A phenylalanine holds the middle of this binding site, on a helix of the target, with small and greasy neighbours on one side and a charged loop on the other. The target is a transcriptional regulator of the XRE family with a cupin sensor, from the PVC group of bacteria; proteins of this family typically bind DNA through a helix-turn-helix domain. Every structure and outcome below is computed, a model's estimate of binding rather than a bench measurement.

Target sequence: MDEHMVGKNIRALRLASKASLTEVAARAGITKSTLSKIETGQTSSPISTLVSIATAMGVRLAEFFREAEEPSRHTLTRKGKGKIAVRDGSRFGYTYEALAIGFPNKPVEPFLLTISPGDKEGNFRHGGHEFIYLLSGDIEITLDGEPFELHAGDSLYFDPTQDHALRLLNKKPARFLCFFIETP

Starting binder, the first reference: SRREIERIRREIEETAREIAEINAEMPKLTKEMPRNPGDRRAVEDLAAAIKYLKRRKKRLQKKLAELIKKLQ

Predicted structure:
């Protein structure tokens, strides 16, 4: 992150709030010229000045350092090179591997889940939609008390605002794709 | 020269002050990180801010060391 990107973020946030250079500069205790130079990356600012600008705009300081999202039309994750994530099911022993690292603004979060013998039975409820595709092993998923057995090659698309619980059907690990899907 | 030594001393003071400002701000950001695990955008913003400030502090520390050497 360089001064041009910090300045670009500041300008974008100011324009989104429909605030003028004059208004923000006055509230931040700096000149309009100084704020303009900061927004164009022409000058480096002390952190205290950036804090004053953030306060003047009513935004979090951290938003100024938001990394630029290069338009990307793909991300490739090689086998085993996903990021291990901590999710709600991790407290039951489940392993979550994030498969689409670094692709911006995804409406779908794809994970590879592993449930191993000895893991606790998980219970969940959350928003959005959910899709699972079982790669190996055998599981039962219960939706509001109704059980569904899944075997390798089976898939299930469901509304996860229903109480749902997962368990292994035997002593073999289960591995499945799990897509958490944002809805409007 | 005496004037150059005073200029270097002023640069040392300014550099040290900016490092102190970063040190004062960093704990505020770090405390926010564990309290907002569900807001993905906010977590990413906090991580980016901490990374930026750590890198800037490292550059300022290197500059400070170089300035101190000039007084020797």
């Amino acid at each position: 992150m360089d001064e041009h990107m910090v300045g670009k973020n500041i300008r974008a946030l100011r324009l989104a709030s429909k605030a003028s250079l004059t208004e923000v500069a006055a509230r931040a205790g700096i000149t309009k010229s100084t704020l303009s130079k900061i927004e164009t990356g022409q000058t480096s600012s002390p952190i205290s000045t950036l804090v004053s600008i953030a306060t003047a705009m009513g935004v979090r300081l951290a938003e100024f350092f938001r990394e630029a999202e290069e338009p990307s039309r793909h991300t490739l994750t090689r086998k085993g090179k996903g990021k291990i994530a901590v999710r709600d099911g991790s407290r039951f022993g489940y392993t979550y591997e994030a498969l689409a690292i670094g692709f911006p603004n995804k409406p779908v979060e794809p994970f590879l889940l592993t449930i191993s013998p000895g893991d606790k039975e998980g219970n969940f409820r959350h928003g959005g939609h959910e899709f699972i595709y079982l790669l190996s092993g055998d599981i039962e998923i219960t939706l509001d008390g109704e059980p569904f057995e899944l075997h390798a090659g089976d898939s299930l698309y469901f509304d996860p605002t229903q109480d749902h619980a997962l368990r292994l059907l035997n002593k073999k690990p289960a591995r499945f794709l799990c897509f958490f899907i944002e809805t409007p | 020269s005496r004037r150059e030594i005073e200029r270097i001393r002023r640069e040392i003071e300014e550099t040290a002050r900016e490092i102190a400002e970063i040190n004062a701000e960093m704990p505020k950001l770090t405390k926010e990180m564990p309290r907002n695990p569900g807001d993905r955008r906010a977590v990413e913003d906090l991580a980016a801010a901490i990374k930026y400030l750590k890198r800037r502090k490292k550059r300022l520390q290197k500059k400070l060391a170089e300035l101190i050497k000039k007084l020797q």

The phenylalanine is F65 of the target. Near it lie A62 and L61 on the same helix, I47, S48 and V51 on another, and the charged residues R60, R66 and E67. The binder is a 72-residue minibinder that uses two helices. From its helix 1, E25 lies against target I47 and L61. From its helix 2, Y52 reaches target M1, V6 and F65, A49 sits on A62 and F65, L46 meets A62, L53 meets I47, and D45 forms salt bridges with R60 and R66.

The first variant is E25K/R56T. In the reference, E25 rests on target I47 and L61, while R56 contacts I47 and hydrogen-bonds to the backbone of S45. Predicted affinity holds level, and the reference stays. The pose shifts: K25 keeps I47 but loses L61, and T56 has no lasting contact. Elsewhere, binder E21 gains a hydrogen bond to S48, and P37 reaches R87 and H126. These gains may offset what the shorter threonine gives up.

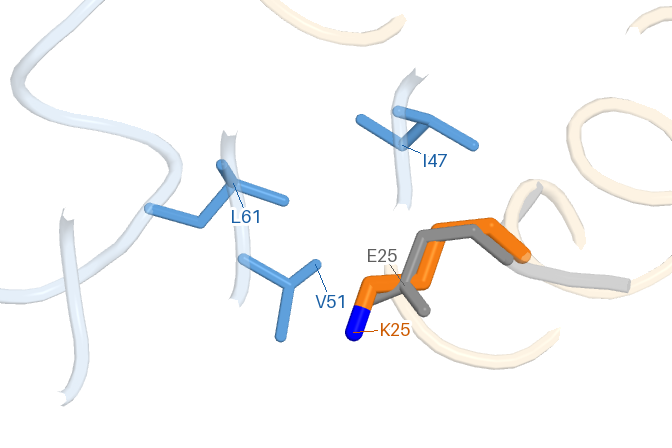
Close-up of E25K, with the old binder laid onto the new pose: old side chain gray, new one orange, and target residues I47, V51 and L61 blue. Only one of the repeated predictions is pictured each time, with dashes for its possible hydrogen bonds; a bond that most other predictions lack is treated as absent in the text.

Next comes R40D/Y52N, both on helix 2. R40 has no steady contact with the target; Y52 lies among M1, V6 and F65. Predicted affinity decreases sharply, so neither substitution is kept. The model no longer places the binder reliably, which leaves no new contacts to read. Asparagine is small and polar, and probably cannot replace a tyrosine ring against these largely nonpolar neighbours, though R40D is not tested apart from it.

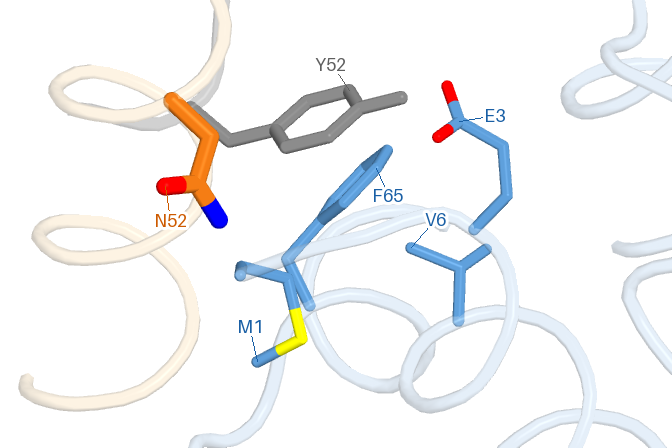
Close-up of Y52N, with the variant laid onto the earlier design's pose, near target M1, E3, V6 and F65.

K51Y/R56H goes onto the same reference. K51 only grazes target E67, and R56 again brings its I47 contact and its hydrogen bond to the backbone of S45. There is no real change in predicted affinity, and the reference stands. Neither Y51 nor H56 finds a steady contact, but the pose shifts so that binder E21 meets I47 and A48 meets F65. As with R56T, the arginine's hydrogen bond is lost at no visible cost, which suggests that it adds little.

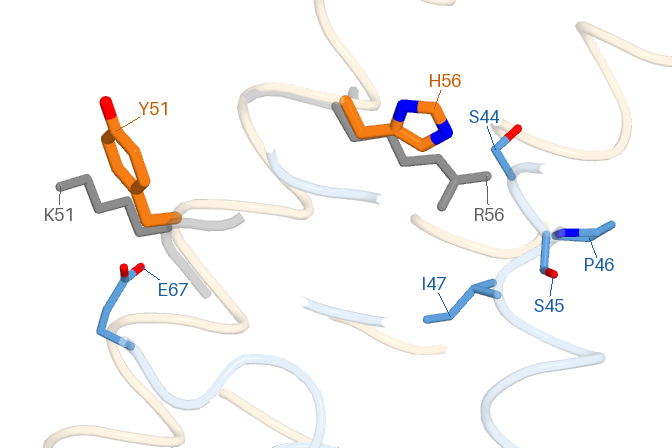
Close-up of R56H and K51Y, with target S44, S45, P46, I47 and E67.

A42M/D45F works nearer the charged edge. A42 makes slight contact with target R60; D45 holds salt bridges to R60 and R66 and lies on A62. Predicted affinity stays about where it was, and the reference is unchanged. M42 now sits on R60, and F45 covers A62, E63 and R66 without any salt bridge. In the shifted pose, binder E32 pairs with R60, E21 hydrogen-bonds to S48 and A48 touches F65. The new E32 pairing may make up for part of the charge lost at 45.

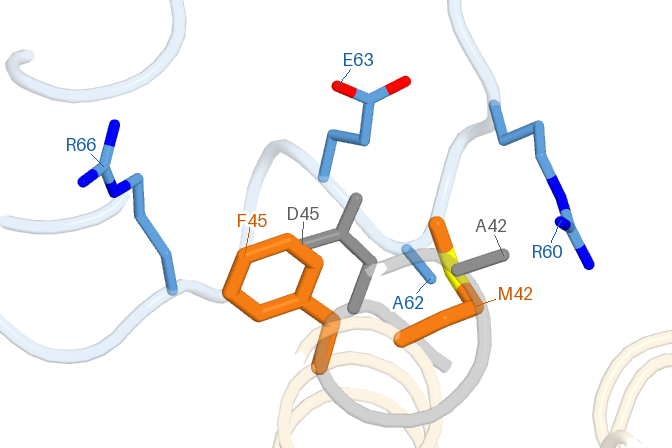
Close-up of D45F and A42M, with target R60, A62, E63 and R66.

E18R/A48S pairs one substitution on each helix. E18 brushes target P46, and A48 lightly touches F65 and E67. Predicted affinity decreases, and the reference remains. The model gives no dependable placement for this variant, so the contacts do not explain the loss, and the two substitutions cannot be told apart here.

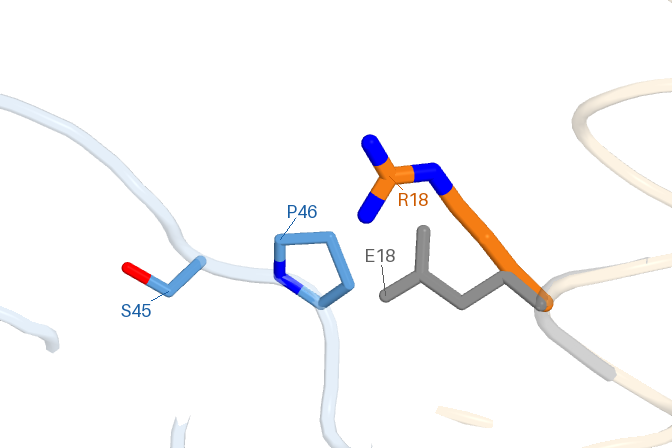
Close-up of E18R, with the variant laid onto the earlier design's pose, near target S45 and P46.

I22V/A48S/R56V brings serine at 48 back in different company. I22 has a faint contact with target I47, A48 a faint one with F65 and E67, and R56 its usual I47 contact and hydrogen bond to the S45 backbone. Predicted affinity increases, and all three substitutions carry forward into a new reference. V22 still only skims I47, S48 settles on F65, and V56 touches nothing steadily. The pose shifts, E21 hydrogen-bonds to S48, and binder R59 forms a salt bridge with E3. That pairing of opposite charges is a plausible contributor, but no single substitution can claim the gain.

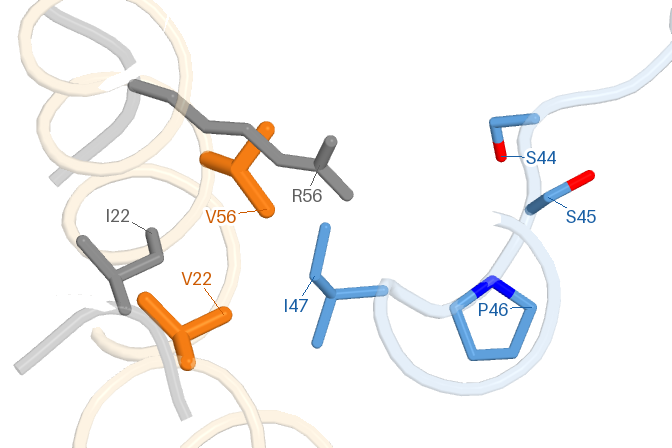
Close-up of R56V and I22V, with target S44, S45, P46 and I47.

E18D/E21F/E25D changes three glutamates along helix 1. In the new reference, E18 lies on target P46, E21 hydrogen-bonds to S48, and E25 rests on I47. Predicted affinity falls a long way, and the reference is kept. No trustworthy pose emerges. Aspartate has the same charge as glutamate but is one carbon shorter, so the two aspartates may fall short of P46 and I47. What phenylalanine does at 21 stays hidden behind them.

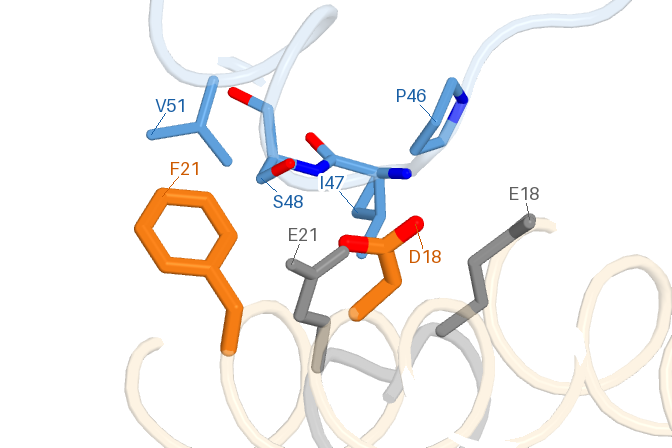
Close-up of E21F and E18D, with the variant laid onto the earlier design's pose, near target P46, I47, S48 and V51.

E18D returns in E18D/A49I. E18 contacts target P46 as before, and A49 sits against A62 and F65. Again predicted affinity drops heavily, and the reference holds. The model does not settle on a pose here either. Isoleucine is much bulkier than alanine and may crowd A62 and F65, but E18D is present in both of these large losses, so the blame cannot be divided.

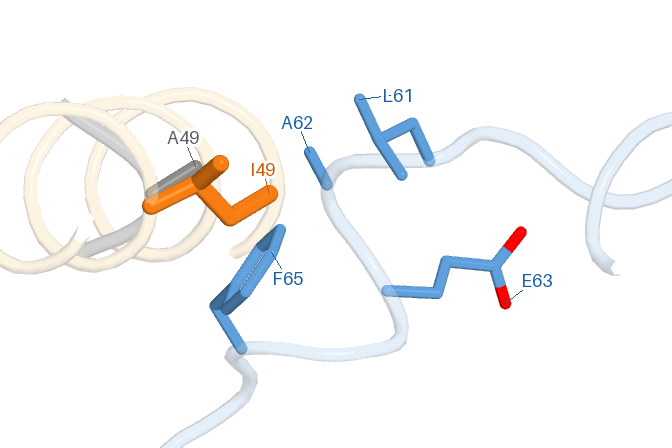
Close-up of A49I, with the variant laid onto the earlier design's pose, near target L61, A62, E63 and F65.

R17Y/R41N/D45H follows. R17 has no steady contact; R41 lies on target R66 despite their like charges; D45 contacts A62 and R66 and forms a salt bridge with R66. Predicted affinity decreases, and the reference stays. Y17 touches nothing steadily, N41 hydrogen-bonds to N105, and H45 keeps A62 and R66 without the salt bridge. The pose shifts, with L29 now meeting L61 and A62 and R35 meeting F124, while L46 loses A62. Giving up the negative charge beside R66 may hurt, although D45F gave it up in an earlier pose without a clear penalty.

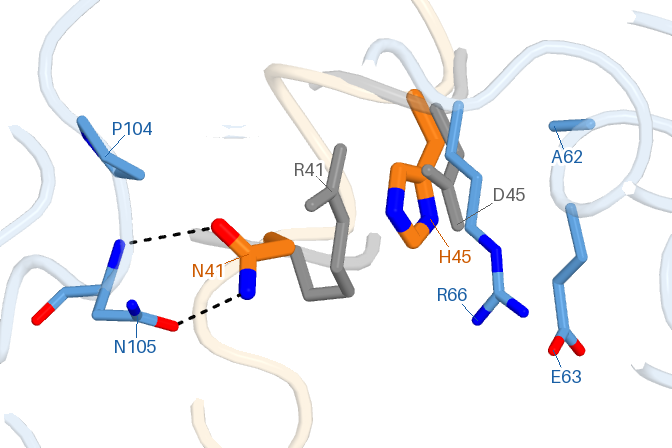
Close-up of D45H and R41N, with the old binder laid onto the new pose, near target A62, E63, R66, P104 and N105.

V22I/S48V adds nonpolar bulk at two positions. V22 grazes target I47, and S48 rests on F65. Predicted affinity decreases, and both substitutions are dropped. Contact actually grows at each site: I22 sits firmly on I47, and V48 reaches F65 and E67. Meanwhile L46 loses A62. One possible reason is that valine offers charged E67 no polar partner, where serine could.

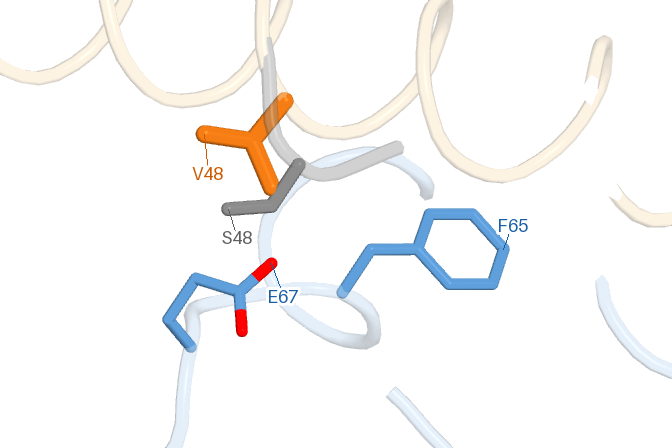
Close-up of S48V, with target F65 and E67.

E25L/R59M replaces two charged residues with nonpolar ones. E25 lies on target I47, and R59 holds the salt bridge to E3. Predicted affinity decreases, and the reference does not move. L25 turns to V51 and L61, M59 has no steady contact, and E21 loses its hydrogen bond to S48; P37 gains F180. Uncharged methionine cannot pair with E3, which may account for part of the loss.

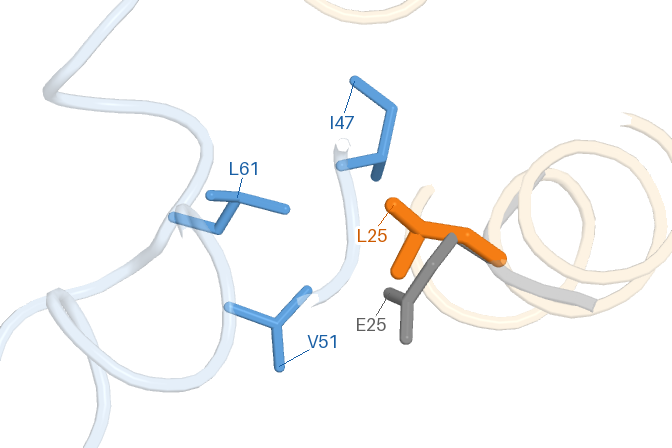
Close-up of E25L, with the old binder laid onto the new pose, near target I47, V51 and L61.

R41L/D45E/A49S changes three residues of helix 2. R41 sits on target R66, like charge against like; D45 contacts A62 and R66 and pairs with R66; A49 lies on A62 and F65. Predicted affinity decreases by a large margin, and the reference survives. With no dependable pose, the contacts cannot show why. Serine's polar group may sit poorly against A62 and F65, but three substitutions arrive together and none is isolated.

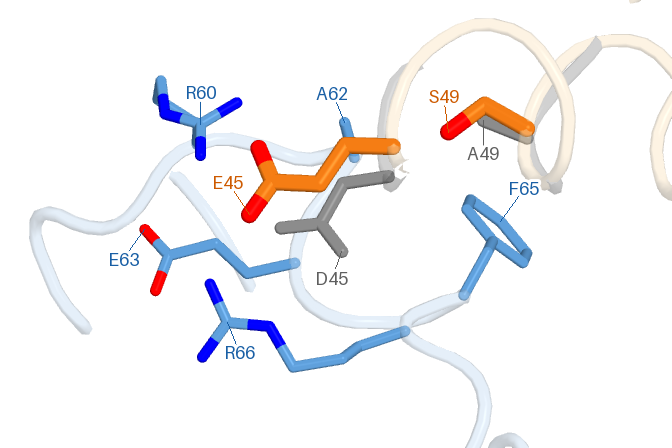
Close-up of D45E and A49S, with the variant laid onto the earlier design's pose, near target R60, A62, E63, F65 and R66.

E21Y/P37A puts an aromatic residue at 21 again, this time without aspartates nearby. E21 hydrogen-bonds to target S48, and P37, in the loop between the helices, has no steady contact. Predicted affinity increases, and both substitutions carry forward into the new reference. Y21 spreads over I47, S48 and V51, while A37 still touches nothing steadily. Y52 and V56 now reach I47, R55 hydrogen-bonds to the backbone of M1, and E25 lets go of I47. The large tyrosine ring probably suits nonpolar I47 and V51 better than a charged glutamate does, although P37A came with it.

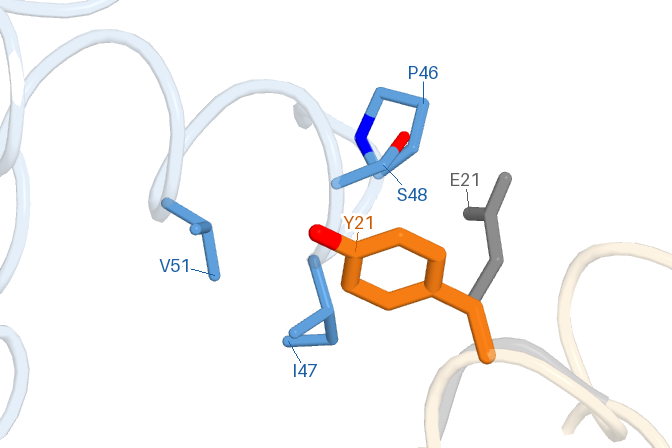
Close-up of E21Y, with target P46, I47, S48 and V51.

E18Q/K58L is built on that reference. E18 only skims target P46, and K58 has no steady contact. Predicted affinity increases once more, and both substitutions are kept. Q18 now rests properly on P46; L58 remains without a target contact. Glutamine is about as long as glutamate but uncharged, which may suit nonpolar P46 better. Any share owed to K58L is not explained by contacts.

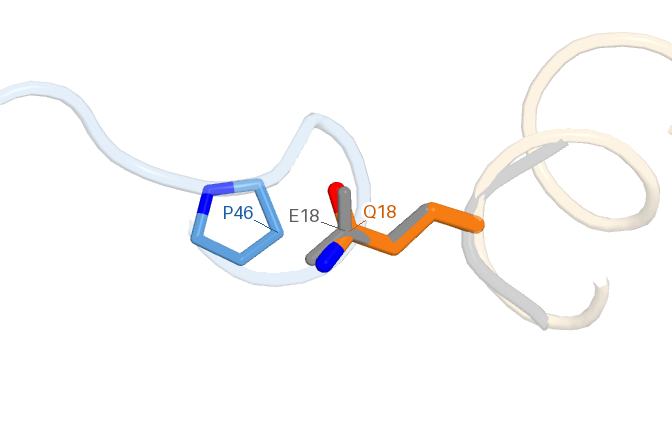
Close-up of E18Q, with target P46.

V22L/A42L enlarges one side chain on each helix. V22 lies on target I47, and A42 just meets R60. Predicted affinity plunges, and the reference stays. The model finds no reliable pose. The extra bulk of leucine may not fit at one or both positions, but the pair does not show which.

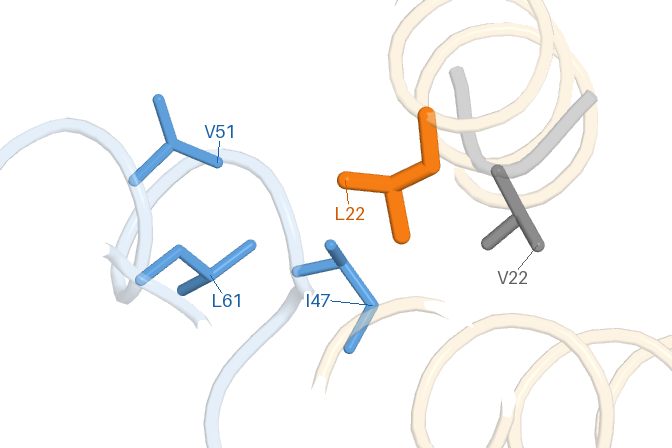
Close-up of V22L, with the variant laid onto the earlier design's pose, near target I47, V51 and L61.

E25I/A42L keeps leucine at 42 and changes a different helix 1 residue. E25 rests on target L61, and A42 has its slight contact with R60. Predicted affinity again decreases greatly, and neither substitution is retained. The binder takes up a different pose, with I25 on I47 and F65 and L42 on V51. These are nonpolar contacts that look reasonable on their own, so the contact list does not explain the size of the loss.

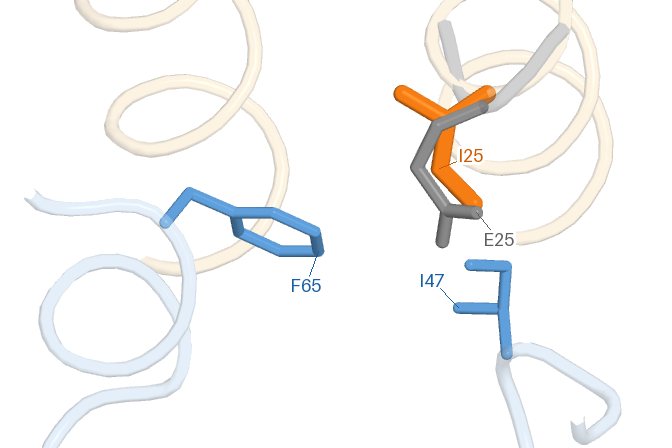
Close-up of E25I, with the old binder laid onto the new pose, near target I47 and F65.

The best design overall is therefore the E18Q/K58L variant, which also carries I22V, A48S, R56V, E21Y and P37A. Its predicted affinity is far higher than that of the starting binder.

Final sequence: SRREIERIRREIEETARQIAYVNAEMPKLTKEMPRNAGDRRAVEDLASAIKYLKRVKLRLQKKLAELIKKLQ

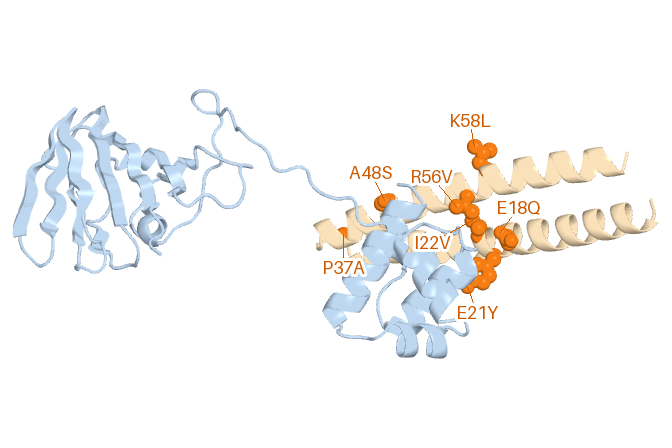
The whole final complex, with the target pale blue, the binder pale orange, and the side chains that differ from the start shown as orange spheres.

What does this target want from a binder? Around target I47, S48 and V51, the predictions favor a broad aromatic side chain at binder 21, where tyrosine does well, beside a compact valine at 22; isoleucine and leucine at 22 both appear in losing pairs. At 18, against P46, they favor an uncharged side chain of glutamine's length, while aspartate and arginine occur only in variants that lose. Glutamate at 25 is best left alone: lysine is tolerated, but aspartate, leucine and isoleucine all come with losses.

Around F65 and A62, the predictions favor keeping alanine at 49, since isoleucine and serine both accompany large losses, and tyrosine at 52, which also reaches M1, V6, I47 and E3. Serine suits 48, where in the final model it hydrogen-bonds to E67 and to the backbone of F65; valine there comes with a loss.

At the charged edges, arginine at 59 pairs with E3, and aspartate at 45 pairs with R66. The case for aspartate is softer, because phenylalanine was once tolerated there. Position 56 is forgiving: threonine and histidine cost nothing visible, and valine belongs to the best design. Leucine at 42 is one to avoid, with doubt, because both of its large losses came with a second substitution. The broader lesson is that more nonpolar contact is not automatically better here; the predictions favor side chains whose size and charge match the target residue they face.